User: The delta subunit of 2-oxoglutarate oxidoreductase from Thermococci presents nonpolar side chains interspersed with charges and cysteine-bearing loops. How should a 92-residue minibinder cover such a mixed surface?

Target: MANVEVKKDNYLAVGKTEAVEISVDTFLCKGCGICVEMCPRKVFEWSQELSEKGVHYPVPVHADKCVKCKLCELLCPDFAIAVKW

Starting binder: SLMERVLREFLASPAFRRMAERFLGRPERFLERLRRIARERGGASRRLRRYILKHETMIEIYRIVIRYPDDDDAMDLALRKHMDLIDVLENQ

The two are predicted to dock like this:
């Protein structure tokens, strides 16, 4: 089982492995849920806390399941998600 | 590859098609706005060009899966368009 580093701060939720880094800009994200629903590997879970926008935001807690398809990045209407490797 | 198999299956899924049907018009109107911004500024920054390319590709894929939902050749085309986009974004 691969190790996933998860970090959250004032504006960014990051899930990172040796193979991939997935970031969610919580300043841009409006909590629409598209990425949570549509990720074919279910990488994202909802945060327990609210962002400064007053919404729960996706956290890439299962970044080890990511297959680097970029669907979340492409589908996000707020441009809040980046997948890098 | 695992990514190609996972993505291929997902692009062909009823869930993805329903999403595409629901949202197709939104990226089309947004793409028009992005192109207008580029014209008004006399060109597009690298960031804006990549954003335009992302939306152009997404719209093409949405149209394919809406028009040809059970056509294996069409799904292979949609997959290729998605993979080409990833290659451009990751190599530039």
């Amino acid at each position: 089982m691969a190790n996933v580093e998860v970090k959250k701060d004032n504006y960014l939720a990051v899930g990172k492995t040796e193979a991939v880094e997935i970031s969610v800009d919580t300043f841009l994200c409006k909590g629409c849920g598209i990425c949570v629903e549509m990720c074919p590997r279910k990488v994202f879970e909802w945060s327990q806390e609210l962002s400064e926008k007053g919404v729960h935001y996706p956290v890439p807690v299962h970044a080890d399941k990511c297959v680097k398809c970029k669907l979340c990045e492409l589908l996000c209407p707020d441009f809040a998600i980046a997948v890098k490797w | 590859s695992l990514m190609e198999r996972v993505l291929r299956e997902f692009l062909a899924s009823p869930a993805f098609r329903r999403m595409a049907e629901r949202f197709l018009g939104r990226p089309e109107r947004f793409l028009e706005r992005l192109r207008r911004i580029a014209r008004e500024r006399g060109g597009a920054s690298r960031r804006l060009r990549r954003y335009i390319l992302k939306h152009e590709t997404m719209i093409e894929i949405y149209r394919i899966v809406i028009r040809y939902p059970d056509d294996d050749d069409a799904m292979d085309l949609a997959l290729r368009k998605h993979m080409d986009l990833i290659d451009v974004l990751e190599n530039q």

Expert: We can compare each mutant with the best design so far, initially the starting binder. All structures and binding effects here are computed, not measured, and may be mistaken.

User: Tell me whether H55A+Y68H+H82Y leaves binding better or worse.

Expert: Worse, by prediction. Originally, binder His55 rests on target Phe79, His82 touches target Leu71 and hydrogen-bonds to the Cys69 backbone, and Tyr68 has no lasting contact. The mutant cannot be placed reliably, so the cause is unclear.

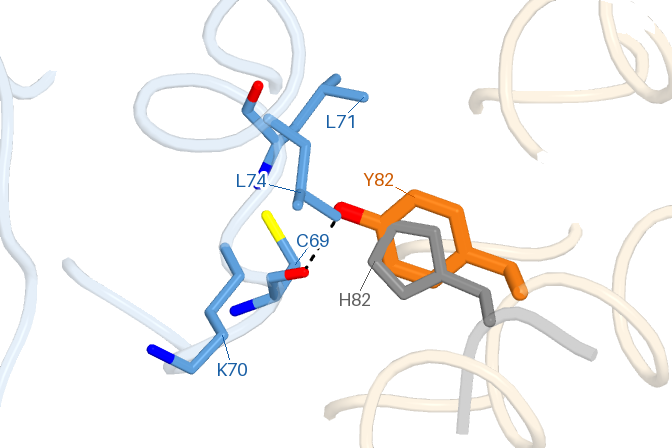
H82Y near target Cys69, Lys70, Leu71 and Leu74, with the old side chain gray, the new one orange and target residues blue. These views use one predicted model apiece and draw its polar contacts as dashes; the text follows the consensus of the predictions, so the two can differ.

User: Assuming M19W+Y62F+H82L were built, would it beat the starting design?

Expert: Probably not; it is predicted to fall far short. Binder Met19 and Tyr62 originally share target Leu75, with Met19 also reaching Met38. Leucine cannot reproduce binder His82's side-chain hydrogen bond, which may matter, but the mutant's placement is uncertain.

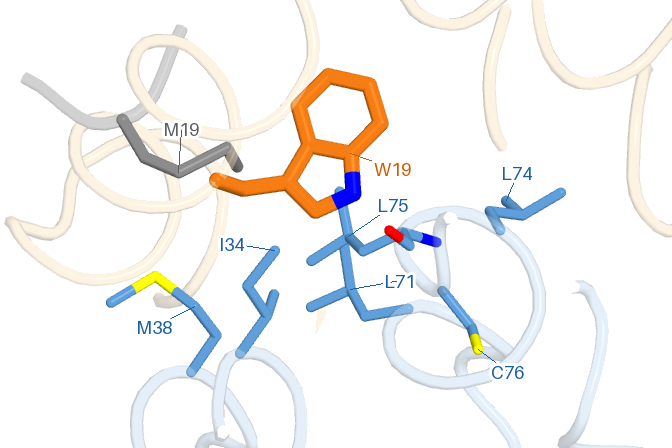
M19W, overlaid on the earlier design's pose, with target Ile34, Met38, Leu71, Leu74, Leu75 and Cys76.

User: If L2M+L7Y+M58Y were the only difference, would binding remain the same?

Expert: No, predicted binding drops sharply. Binder Leu2, Leu7 and Met58 originally meet target Val67, Leu71 and Leu75, respectively. Two tyrosines may crowd this nonpolar surface, though no dependable structure shows it.

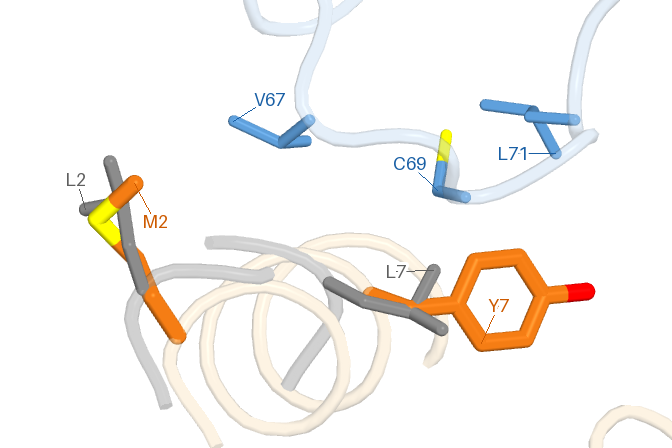
L7Y and L2M with target Val67, Cys69 and Leu71.

User: If we introduced F30I, should we expect improvement?

Expert: No, expect no meaningful change. Binder Phe30 leans on target Phe79, whereas isoleucine finds no stable partner, and binder Lys54 loses its salt bridge to target Glu73. Neither contact seems essential.

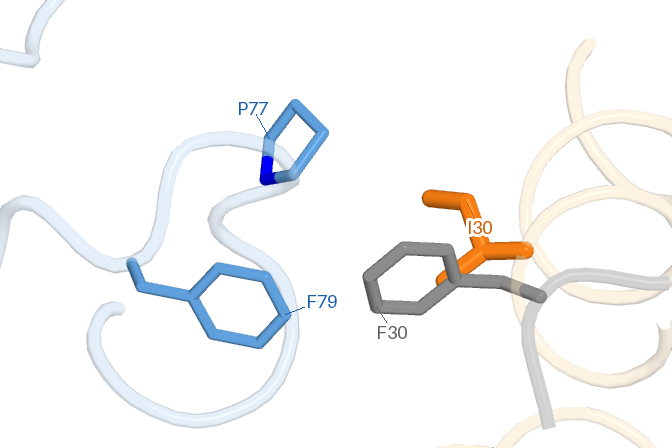
F30I with target Pro77 and Phe79.

User: Does V6F+Y51L+I86M leave binding better or worse?

Expert: Far worse, as modelled. Originally, binder Val6 fits against target Pro40, Arg41 and Val67, binder Tyr51 against Phe79, and binder Ile86 against Cys69, Lys70 and Trp85. With three patches altered and no trustworthy pose, no single change can be blamed.

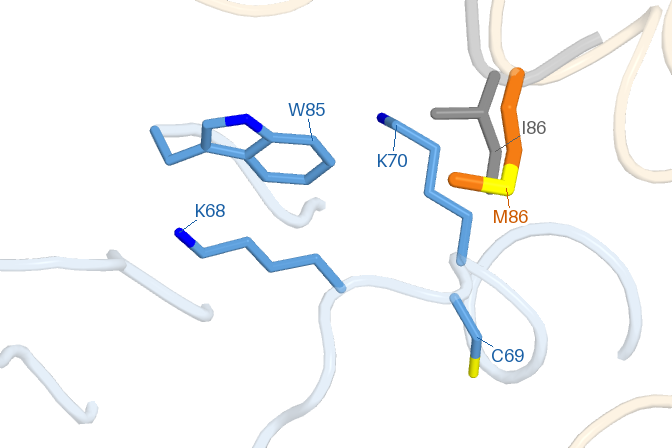
I86M with target Lys68, Cys69, Lys70 and Trp85.

User: Would an M58L mutant beat the starting design?

Expert: Probably not; they are predicted to be even. Binder Met58 lies against target Leu75, while the shorter leucine only grazes Leu74 and Leu75. Looser packing appears tolerable here.

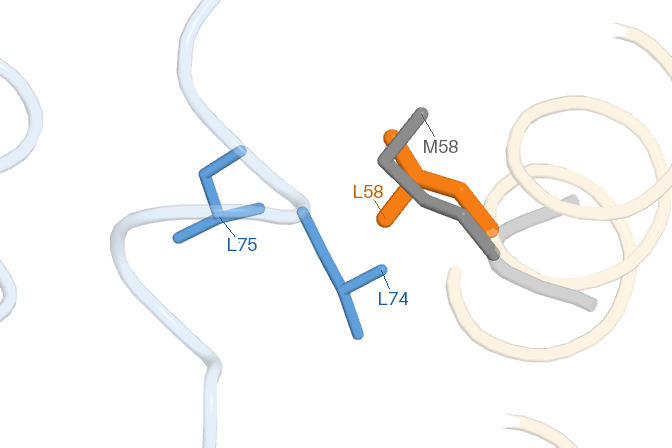
M58L with target Leu74 and Leu75.

User: With A15M alone, would binding remain the same?

Expert: Yes, it is expected to stay about level. Binder Ala15 hardly reaches target Met38. Methionine makes fuller contact without evident benefit, so the starting design stays.

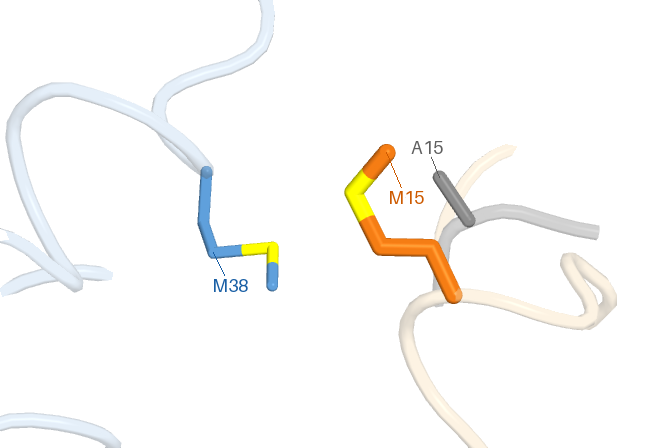
A15M with target Met38.

User: Should we expect F10R to improve the binder?

Expert: Yes, a large improvement is expected. Binder Phe10 covers target Met38, Pro40 and Leu71. Arginine keeps those contacts and adds hydrogen bonds to the backbone of target Glu37 and Met38. Its hydrocarbon stem plausibly replaces the ring while its guanidinium group satisfies carbonyls at the end of a helix.

Elsewhere, binder Phe16 gains target Met38 and binder Met58 gains Leu74, while binder Val6 leaves Val67 and Lys54's salt bridge breaks. F10R is carried forward.

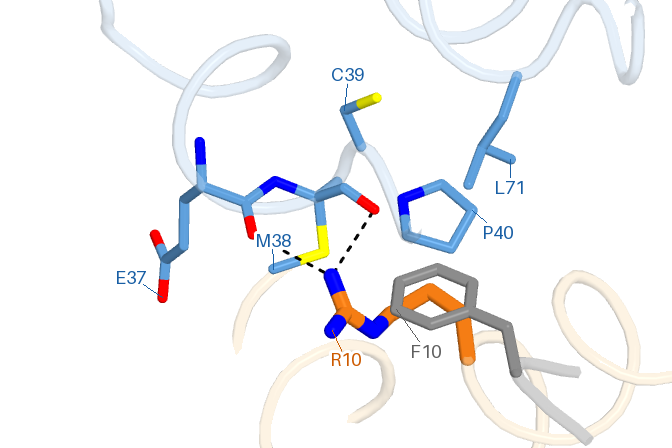
F10R with target Glu37, Met38, Cys39, Pro40 and Leu71.

User: Tell me whether M3K binds better or worse than the best design so far.

Expert: Much worse, in the prediction. Binder Met3 sits on target Val67 and Cys69. Lysine keeps both and reaches target Lys68, while binder Met19 loses target Met38. A positive charge on a nonpolar patch beside another lysine is probably costly.

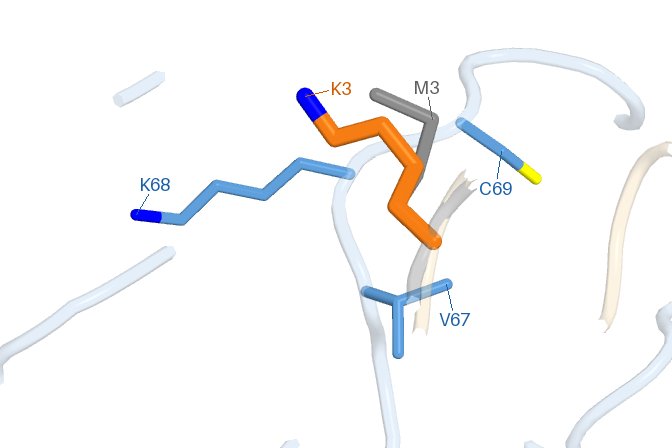
M3K with target Val67, Lys68 and Cys69.

User: Assuming F23N were built, would it beat the best design so far?

Expert: Most likely, yes; predicted binding improves, and F23N is kept. Binder Phe23, in the second helix, presses on target Ile34, which asparagine merely brushes. The contacts do not explain the gain.

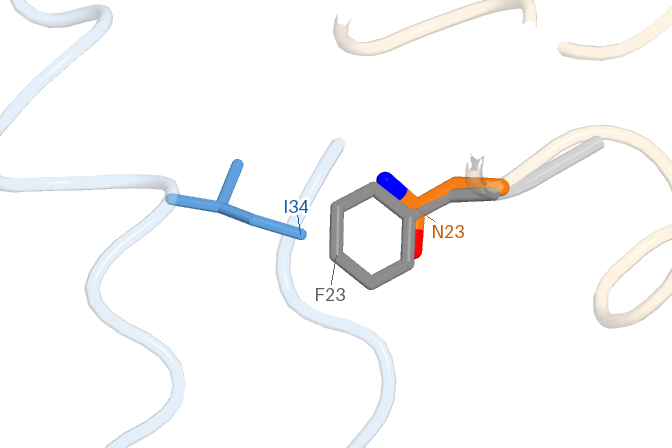
F23N with target Ile34.

User: If F30I were the only difference from this updated design, would binding remain the same?

Expert: Yes, roughly, by prediction. Binder position 30 trades target Phe79 for Pro77. Gains elsewhere, including a hydrogen bond from binder Lys54 to target Cys76's backbone, bring no clear advantage, so Phe30 stays.

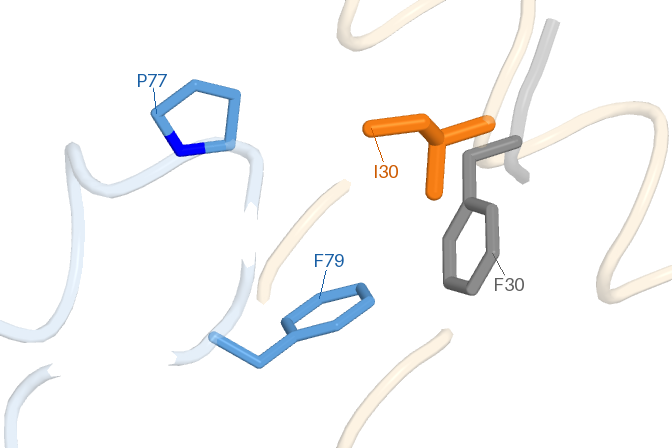
F30I with target Pro77 and Phe79.

User: If we introduced P27F+F30N+Y62F, should we expect improvement?

Expert: Yes, improvement is expected. Binder Pro27 has no consistent contact, but Phe27 reaches target Leu75, which binder Phe62 touches just as tyrosine does. Binder Asn30 exchanges packing on target Phe79 for a hydrogen bond to Pro77's backbone.

Binder Lys54 gains target Phe79 and the Cys76 backbone bond, and binder His82 gains Leu74, while binder Ile86 and Glu90 lose target Cys69 and Trp85, respectively. Better nonpolar coverage and backbone bonding may both help, but no change earns sole credit. All three carry forward.

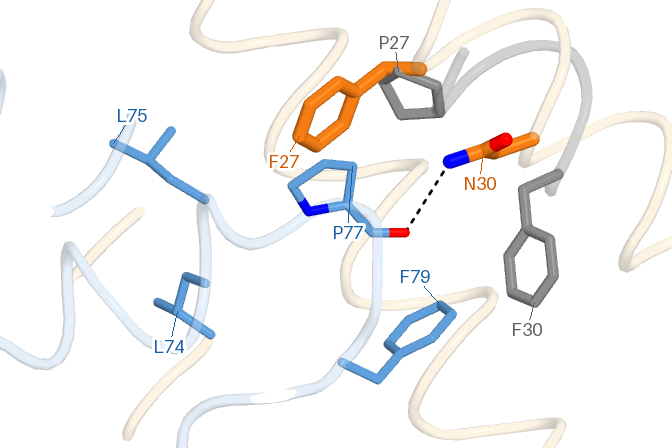
P27F and F30N with target Leu74, Leu75, Pro77 and Phe79.

User: Does R10Y+M19I+R26L leave binding better or worse?

Expert: Far worse, as computed. Binder Tyr10 keeps the bond to target Met38's backbone and touches Leu71, but loses the Glu37 bond. Binder Ile19 holds target Met38 but gives up Ile34 and Leu75, while binder Leu26 stays on Pro77. Binder Asn30's hydrogen bond also disappears. These losses plausibly outweigh gains elsewhere, though the changes cannot be separated.

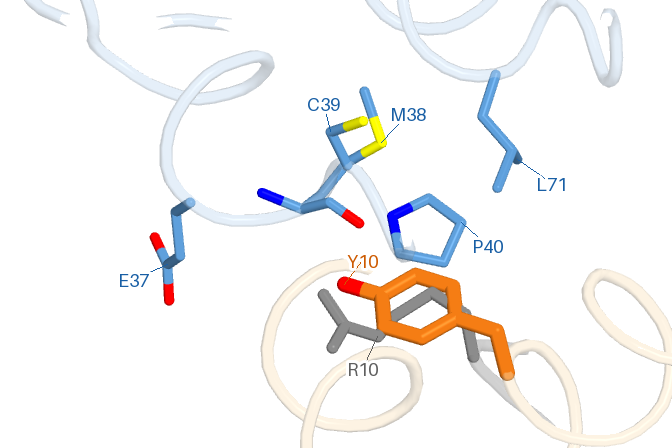
R10Y with target Glu37, Met38, Cys39, Pro40 and Leu71.

User: Would R26K+H82N+L85M, once built, beat the best design so far?

Expert: Probably not; the prediction is about even, so nothing is adopted. Binder Lys26 and Met85 preserve contacts with target Pro77 and Leu74, respectively. Binder Asn82 loses target Leu71 and Leu74 but keeps the Cys69 backbone bond, suggesting that this bond matters more than the ring.

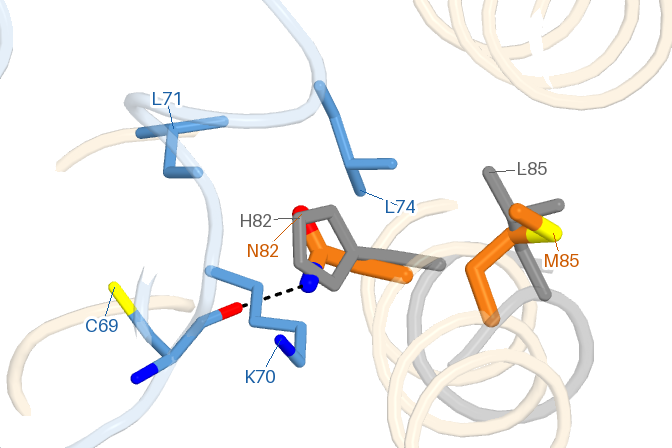
H82N and L85M with target Cys69, Lys70, Leu71 and Leu74.

User: With M3R+R22V+H82R, would binding remain the same?

Expert: No, a steep decrease is predicted. The changes put charge where binder Met3 meets target Val67 and Cys69, remove binder Arg22's salt bridge to target Glu37, and replace the backbone-bonding His82. Any could hurt, and the mutant has no reliable pose to distinguish them.

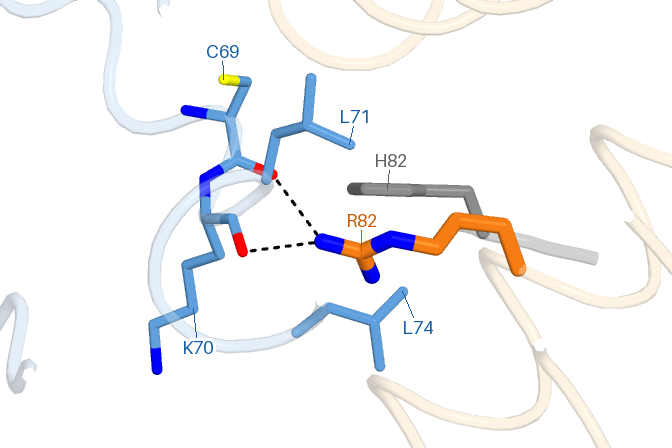
H82R with target Cys69, Lys70, Leu71 and Leu74.

User: If we introduced N23W, should we expect improvement?

Expert: No, expect little difference, so Asn23 stays. Where asparagine skims target Ile34, tryptophan covers both Ile34 and Cys32, and target Pro77 switches partners from binder Arg26 to Phe27. More contact here brings no predicted gain.

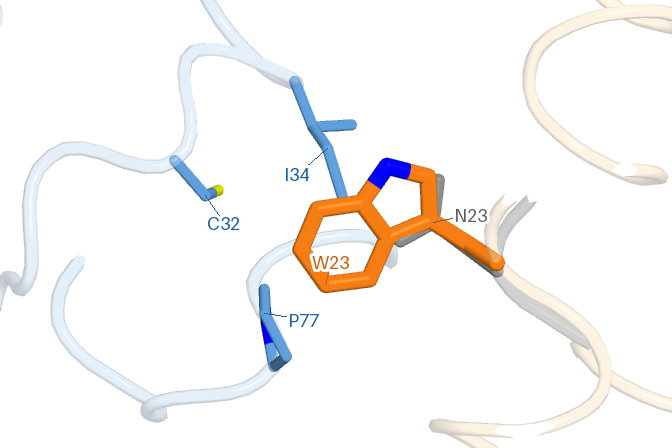
N23W with target Cys32, Ile34 and Pro77.

User: Which design is best overall?

Expert: The one carrying F10R+F23N+P27F+F30N+Y62F. It is predicted to bind far better than the start, with a confidently modelled interface.

Final binder: SLMERVLRERLASPAFRRMAERNLGRFERNLERLRRIARERGGASRRLRRYILKHETMIEIFRIVIRYPDDDDAMDLALRKHMDLIDVLENQ

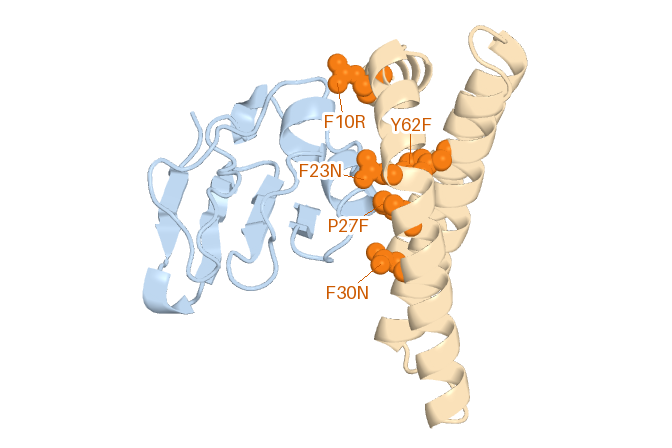
The whole final complex, with the target pale blue, the binder pale orange and side chains that differ from the start as orange spheres.

User: What does this target want from a binder?

Expert: The predictions favor nonpolar packing combined with hydrogen bonds to the target's backbone. The clearest case is binder Arg10, which covers target Met38 and Pro40 while bonding to Glu37 and Met38. Binder Asn30 bonds to target Pro77, Lys54 to target Glu73 and Cys76, and His82 to target Cys69, where asparagine also appears acceptable.

Hydrophobic side chains suit the surface between these bonds. Binder Leu2, Met3, Val6 and Leu7 cover the patch around target Pro40, Val67, Cys69 and Leu71. Binder Phe16, Met19, Phe27, Met58 and Phe62 surround target Leu75, and binder Tyr51 and His55 meet target Phe79. Salt bridges join binder Arg22 to target Glu37 and binder Glu90 to target Lys70.

The predictions argue against positive charge at binder position 3 and prefer asparagine to phenylalanine at 23, although tryptophan does about as well as asparagine. Tyrosine at 10 and tyrosine, leucine or arginine at 82 deserve caution, though each appears only alongside other changes. Bulk that simply adds contact, as with A15M or N23W, offers no predicted benefit.